Biochemist: The target is a DUF1835 domain-containing protein from Bacillaceae, possibly a single domain of it, and the design is a 78-residue minibinder.

Target sequence: MIHIVNGDILASKLQGISGKIINWREMYDFGPLHSSWSNEELIKKRADFFEEKLEIPSSLFITNCYKQLAQLNEITQDEEVVLWFEHDRYDQTMLMYILTQLANRHHQNLSIG

Starting binder: QLPKIEAILDEDGEIIGINSNYPKGIVRYRVRRLSPDIIEVTLIEKGVSVELPYSDLKKLATRKAFDAILELLLAWAQ

Modelled complex:
């Protein structure tokens, strides 16, 4: 059983729960987003945006994004995943992105730049 | 109040974001793989499910995947 949660507060409240907790920290309410971009394109464009607008080092952003994706790729095909999300726009965008990744991992559509 | 999930589109009709006005509350979405090409998404608290083919989830938010999640949320609101 894998639990995917949005942020550190919920992750801490779920300590002791059965299963592994993946804490997804990237929020998609700010920065460029496009449905036709590959993960590589999405991560690169967002990294550039956050470096330009918020002075976040792009290498750090990219590393954290691929670290999160690597956690999803470690989930076996037989494992159930539980996503703990609210219905606000932040969580619903995150939900759709993660569902896309979970569906695609069987087809090995991941790009490691 | 019924949940509403809207795609934010660019000039070419491509999805560039999602907007939602559904009230607060954590929902548990159980995901399991039914076959190489299909995942099942269940709202645990309501016991309602949709099947999402890989073809509907190749991109961030395809129209079909978007509509399927909206159907789940509408069932939640009842």
């Amino acid at each position: 059983m894998i639990h995917i949660v949005n942020g550190d507060i919920l992750a801490s409240k779920l300590q002791g729960i059965s299963g592994k907790i993946i804490n997804w920290r990237e929020m998609y309410d700010f920065g460029p987003l496009h449905s036709s971009w590959s993960n590589e394109e999405l991560i690169k464009k967002r990294a550039d945006f956050f470096e330009e607008k918020l002075e976040i080092p792009s290498s750090l952003f990219i590393t954290n994004c691929y670290k999160q994706l690597a956690q999803l790729n470690e989930i076996t095909q037989d494992e159930e995943v539980v996503l703990w999300f609210e219905h606000d726009r932040y969580d619903q965008t995150m939900l759709m992105y993660i569902l896309t990744q979970l569906a695609n991992r069987h087809h090995q559509n991941l790009s490691i730049g | 109040q019924l949940p509403k999930i809207e795609a934010i589109l660019d000039e070419d009709g491509e999805i560039i974001g999602i907007n939602s006005n559904y009230p607060k509350g954590i929902v548990r979405y159980r995901v399991r793989r039914l076959s190489p090409d299909i995942i099942e998404v269940t709202l645990i608290e309501k016991g309602v499910s949709v099947e999402l083919p890989y073809s509907d989830l190749k991109k961030l938010a395809t129209r079909k995947a978007f509509d399927a999640i909206l159907e789940l949320l509408l069932a939640w609101a009842q």

Where does the binder sit?

Structural biologist: It pairs with the target strand spanning V81 to F85 and covers the helix from R89 to N104, along with loops around H34 and H87. All the structures and effects here come from computation, with no experimental measurement.

Biochemist: The first step is V27A, in the binder's third strand. The valine makes a backbone hydrogen bond with target F85 and packs against H87.

Structural biologist: Predicted affinity increases, so this becomes the parent sequence, the best design so far and the basis for further substitutions. Alanine keeps the backbone bond but leaves H87. Binder I8, D12 and I26 gain contacts with target R89, H34 and E86, while I44 loses V82. A smaller side chain may let the binder settle more closely.

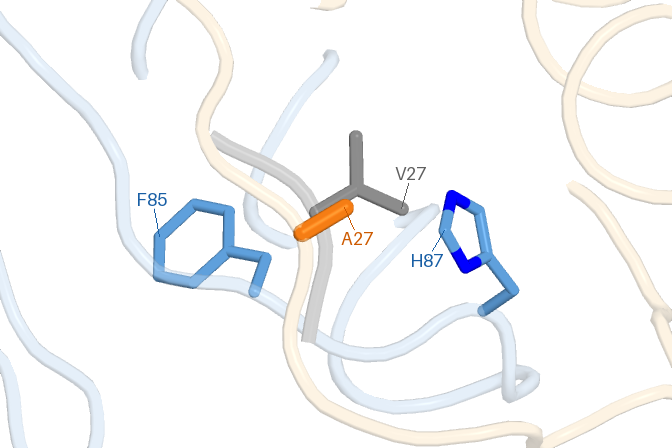
V27A beside target F85 and H87, with the old side chain gray, the new one orange and target residues blue. The close-ups each come from a single predicted structure, whose polar contacts are dashed; some don't hold up in repeat predictions, and the text doesn't count them.

Biochemist: Next door, binder R28 lies against target V82 and W84. What does R28Y do?

Structural biologist: It is strongly disfavored by the calculation, which yields no reliable binding arrangement. A rigid ring probably cannot follow the surface as arginine's flexible chain does.

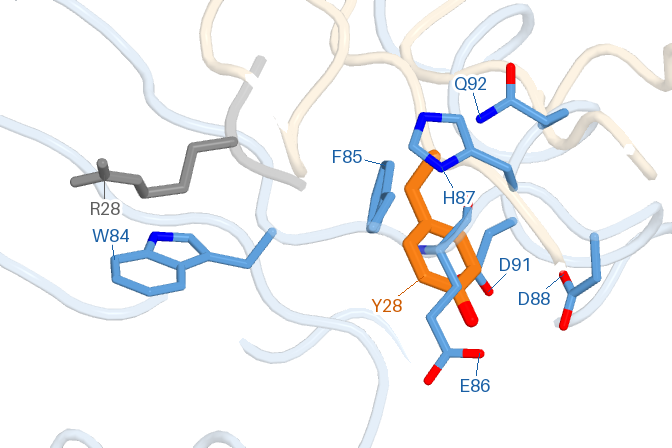
R28Y overlaid on the parent pose, near target W84, F85 and E86.

Biochemist: And D10E, where the binder's loop aspartate touches target H34?

Structural biologist: That is predicted to be neutral and is not kept. Glutamate retains H34 and hydrogen-bonds to the side chain and backbone of target S35. However, binder I18 loses target M96, and L60 loses its bond to T100, which may cancel the gain.

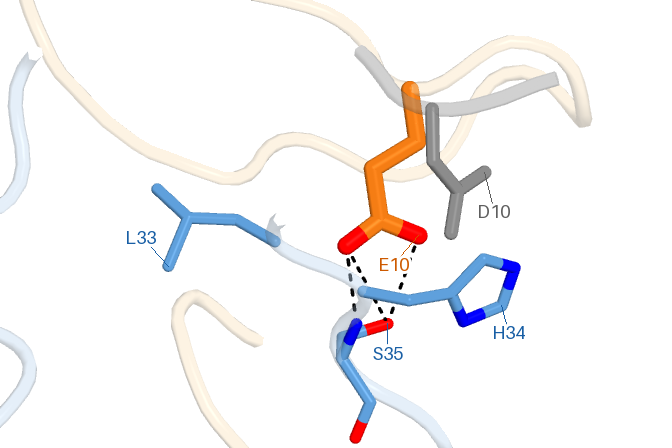
D10E with target L33, H34 and S35.

Biochemist: What about R28K, again at the arginine covering target V82 and W84?

Structural biologist: Predicted affinity is essentially unchanged, so arginine stays. Lysine preserves both contacts, and binder R33 picks up target Q77. Given the tyrosine result, a long, flexible, basic side chain seems to suit this position.

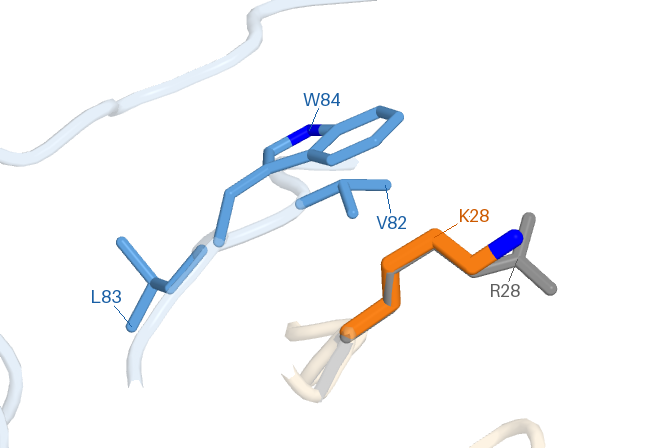
R28K with target V82, L83 and W84.

Biochemist: Binder I26, in a loop, nestles against target L10, W84 and E86. How does I26H fare?

Structural biologist: It is expected to reduce affinity sharply, and no dependable complex emerges. A flat, polar imidazole is probably a poor replacement for a branched hydrocarbon against leucine and tryptophan.

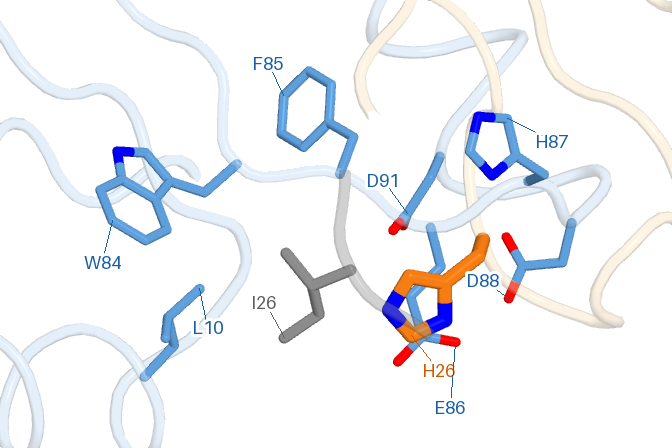
I26H overlaid on the parent pose, near target L10, W84 and E86.

Biochemist: Then comes P36Y, at a binder loop proline that only grazes target H107.

Structural biologist: The modelled interaction stays about as strong, and proline is retained. Tyrosine does rest against H107, but an extra contact at this edge apparently adds little.

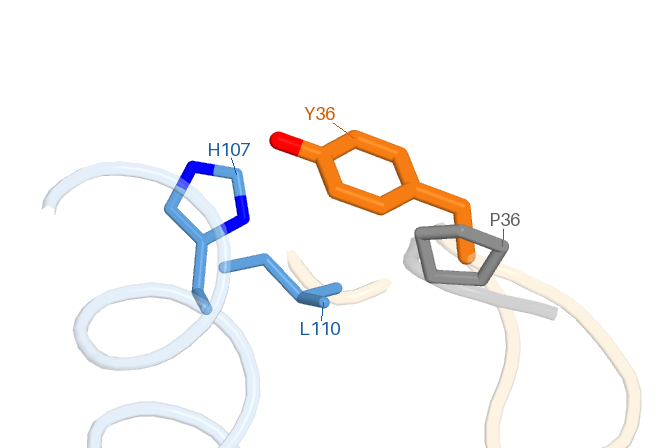
P36Y with target H107 and L110.

Biochemist: In the binder's second strand, I18 contacts target Q92 and M96 and makes a backbone hydrogen bond to T93. What happens with I18M?

Structural biologist: The substitution is predicted to be highly deleterious, leaving the binder's placement uncertain. Both residues are hydrophobic, so shape is the likely issue: isoleucine's branch near the backbone suits a strand, whereas methionine is longer and more flexible.

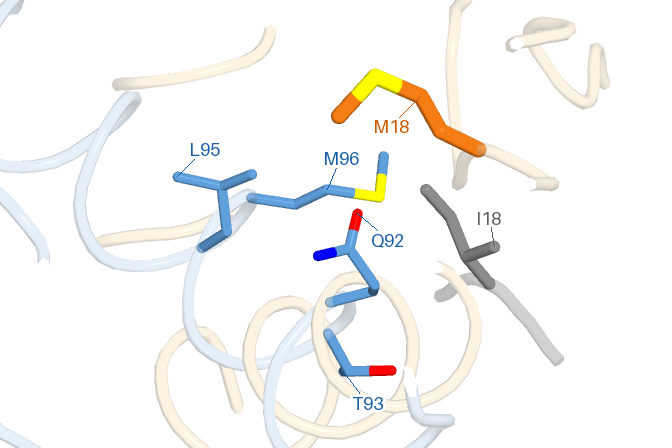
I18M overlaid on the parent pose, near target Q92, T93 and M96.

Biochemist: L73 in the binder's helix leans on target H87 and Q92. And L73I?

Structural biologist: Predicted affinity decreases steeply, with no convincing docked structure. The size is the same, but moving the branch toward the backbone may strain the helix and spoil the fit against those two residues.

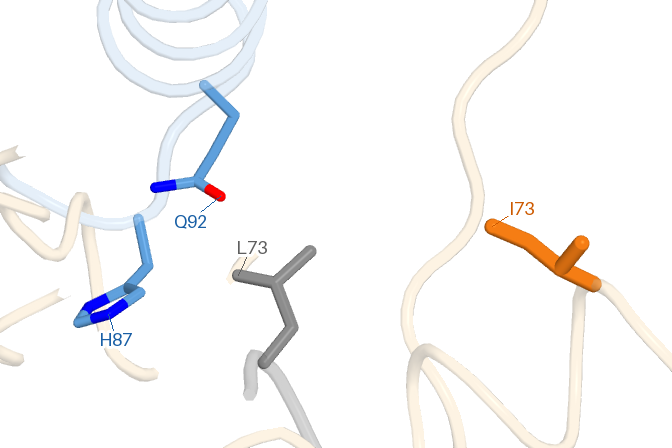
L73I overlaid on the parent pose, near target H87 and Q92.

Biochemist: Binder D37, in a loop, hydrogen-bonds to target H107. What is the effect of D37N?

Structural biologist: It is favored by the calculation and joins V27A in the parent sequence. Asparagine has no persistent target contact. Binder I15 and L52 gain target M96 and L99, respectively, while V31 loses L99, L57 loses A103 and Y54 loses its bond to N104. These mixed changes do not clearly explain the benefit.

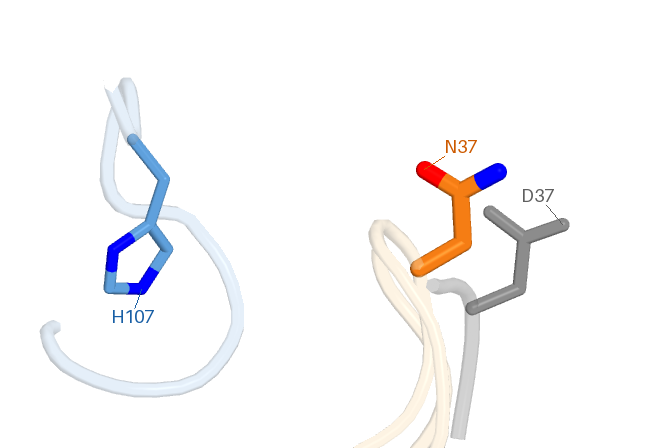
D37N with target H107.

Biochemist: The next step is E11L, at a binder loop glutamate lying against target H34.

Structural biologist: The modelled interaction gets much weaker, and the complex has no trustworthy geometry. Leucine removes a negative charge beside the histidine and puts a greasy group in a loop that probably needs a polar one.

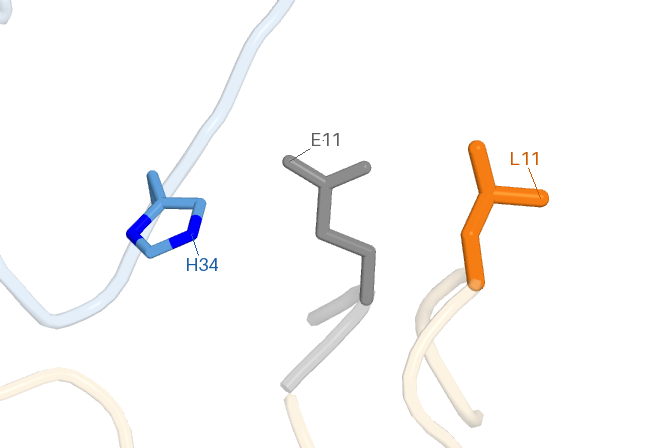
E11L overlaid on the parent pose, near target H34.

Biochemist: Binder S20, in the second strand, hydrogen-bonds to the backbone of target H87 and pairs backbone to backbone with R89. How about S20N?

Structural biologist: That is expected to reduce affinity greatly, and the binder finds no well-defined position. Asparagine can form hydrogen bonds too, but its amide may be too large this close to the target's main chain.

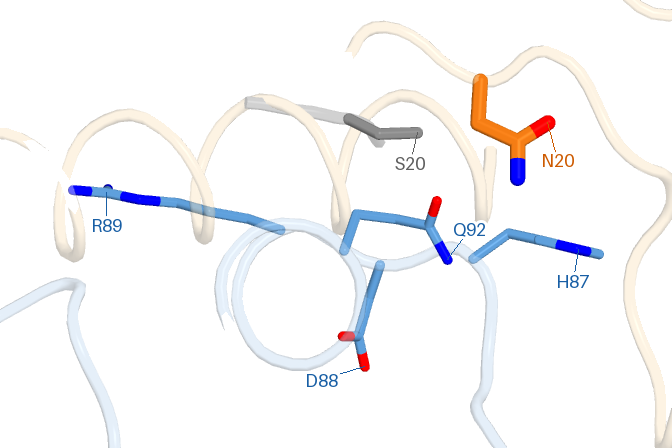
S20N overlaid on the parent pose, near target H87, D88 and R89.

Biochemist: And S20Y, replacing the same serine with its bonds to target H87 and R89?

Structural biologist: It too is heavily disfavored by the calculation, again without a reliable complex. Tyrosine offers a hydroxyl, but at the far end of a bulky ring. Both results suggest there is room only for a small residue.

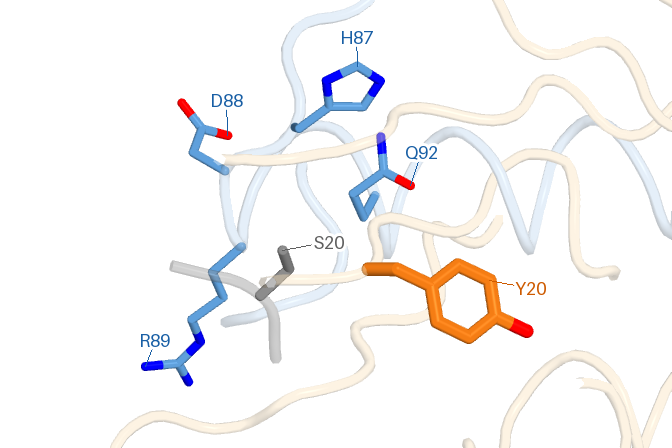
S20Y overlaid on the parent pose, near target H87, D88 and R89.

Biochemist: Back at the glutamate touching target H34, what does E11K do?

Structural biologist: Predicted affinity decreases, though less than with leucine. Lysine makes no lasting contact, binder D10 loses the bonds it makes to target S35 in the current parent sequence, and I15 loses M96. Both replacements remove the acid, which suggests that it helps seat this loop.

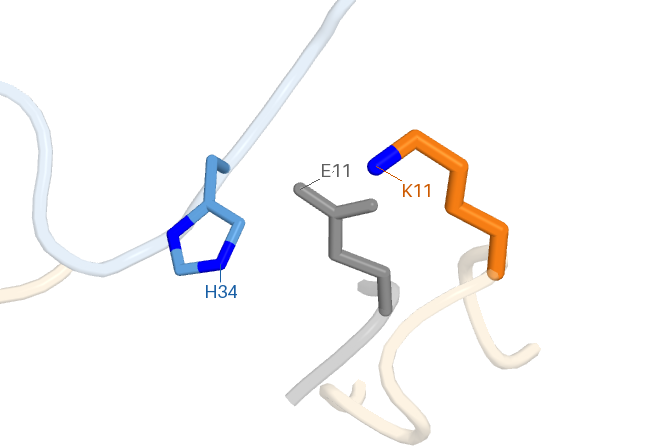
E11K with target H34.

Biochemist: A65 in the binder's helix just brushes target M96 and T100. What about A65G?

Structural biologist: The modelled interaction gets far weaker. The binder shifts, glycine has no stable contact, and binder D10 lets go of target H34 and S35. Glycine tends to destabilize helices, so the alanine may matter mainly for the binder's own shape.

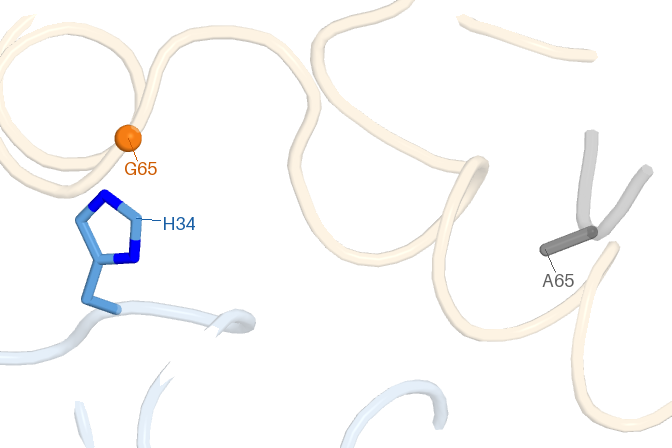
A65G, with the old binder overlaid on the new pose, and target H34.

Biochemist: T62, in the same helix, also makes only glancing contact with target M96 and T100. And T62Y?

Structural biologist: This is expected to enhance affinity and enters the parent sequence. Tyrosine packs against target S35, M96 and T100. Binder F66 gains M96, K58 gains W37 and I39 gains L102, although L60 loses Y97. The ring probably fills space between the target's loop and helix that threonine leaves open.

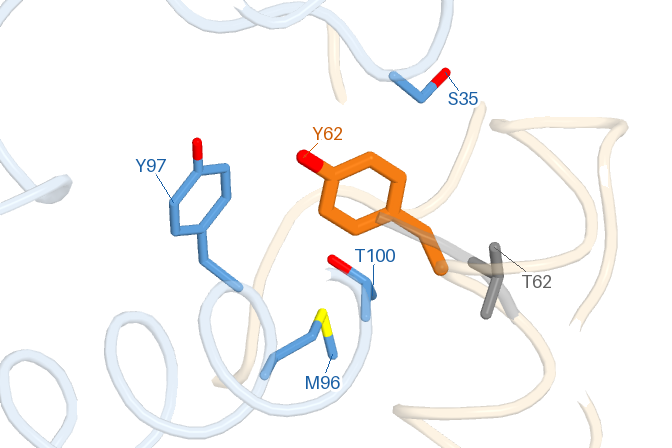
T62Y with target S35, M96, Y97 and T100.

Biochemist: Farther along that helix, W76 both packs against and hydrogen-bonds to target H87. How does W76Y come out?

Structural biologist: It is predicted to be strongly deleterious. Tyrosine keeps no consistent contact. Despite some new packing on target L99 and T100, binder D10 loses its bonds to S35 and I16 loses L33. The indole's breadth and NH group probably engage H87 in a way a phenol cannot.

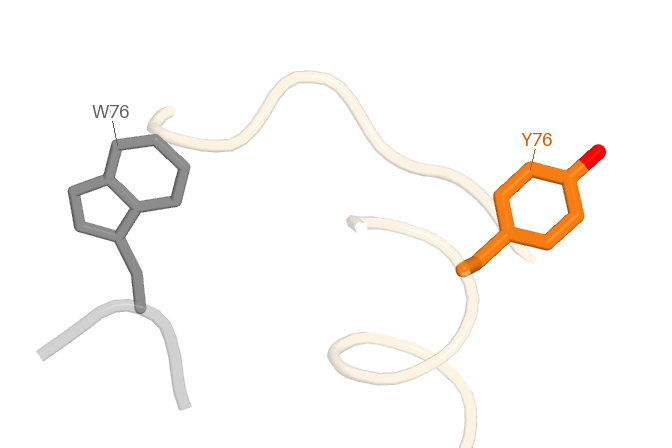
W76Y, with the old binder overlaid on the new pose.

Biochemist: Binder Y54, in a loop, covers target A103 and N104 and hydrogen-bonds to the latter. What about Y54F?

Structural biologist: The calculation shows no real preference, so tyrosine remains. Phenylalanine gives up the bond, keeps the packing and adds target H107. The ring seems to matter more than the hydroxyl.

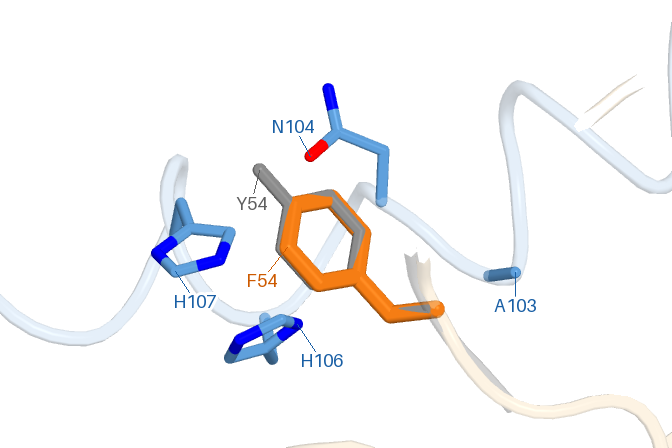
Y54F with target A103, N104 and H107.

Biochemist: Binder I15, in a loop, rests on target M96. What does I15E do?

Structural biologist: Predicted affinity decreases substantially. Glutamate holds no contact, binder I16 loses target H34, and I18 loses its Q92 packing and T93 bond. A charge is probably unwelcome against methionine, and the disturbance appears to spread into the adjoining strand.

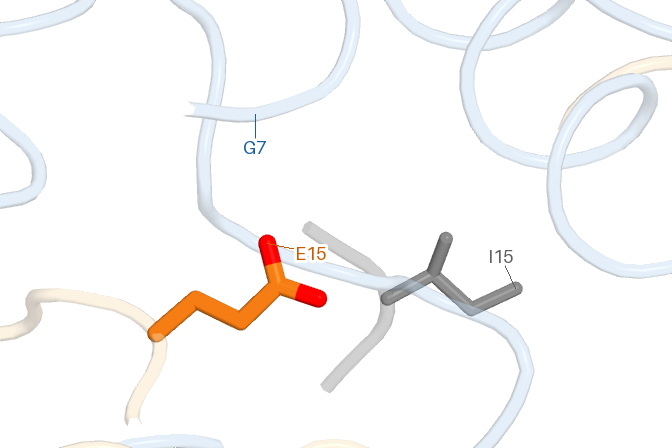
I15E, with the old binder overlaid on the new pose, and target G7.

Biochemist: Which design is best overall?

Structural biologist: V27A/D37N/T62Y, which is expected to enhance affinity greatly over the start and has a confidently modelled interface.

Final binder: QLPKIEAILDEDGEIIGINSNYPKGIARYRVRRLSPNIIEVTLIEKGVSVELPYSDLKKLAYRKAFDAILELLLAWAQ

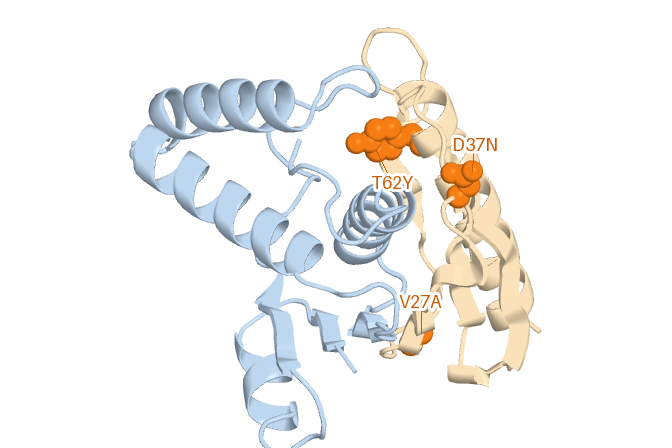
The final complex, with the target pale blue, the binder pale orange and side chains that differ from the start as orange spheres.

Biochemist: So what does this target want from a binder?

Structural biologist: The predictions favor backbone pairing of binder A27, Y29 and V31 with target F85, L83 and V81. Beside that strand, they favor a small residue at binder position 27, hydrophobic I26, and arginine or lysine at 28. Around target M96 they favor close packing by binder I15, I18 and Y62, supported by F66 and I69. Near target H87, binder S20, L73 and W76 appear to need their particular shapes, while the loop facing H34 prefers acids at binder positions 10 and 11. The edge near target H107 is more forgiving, accepting tyrosine at binder position 36 or phenylalanine at 54, and preferring asparagine to aspartate at 37.

In the binder, the predictions argue against bulk at 20, a ring at 28, polar or charged groups at 15 and 26, and glycine at 65. They also discourage seemingly conservative swaps at 18, 73 and 76.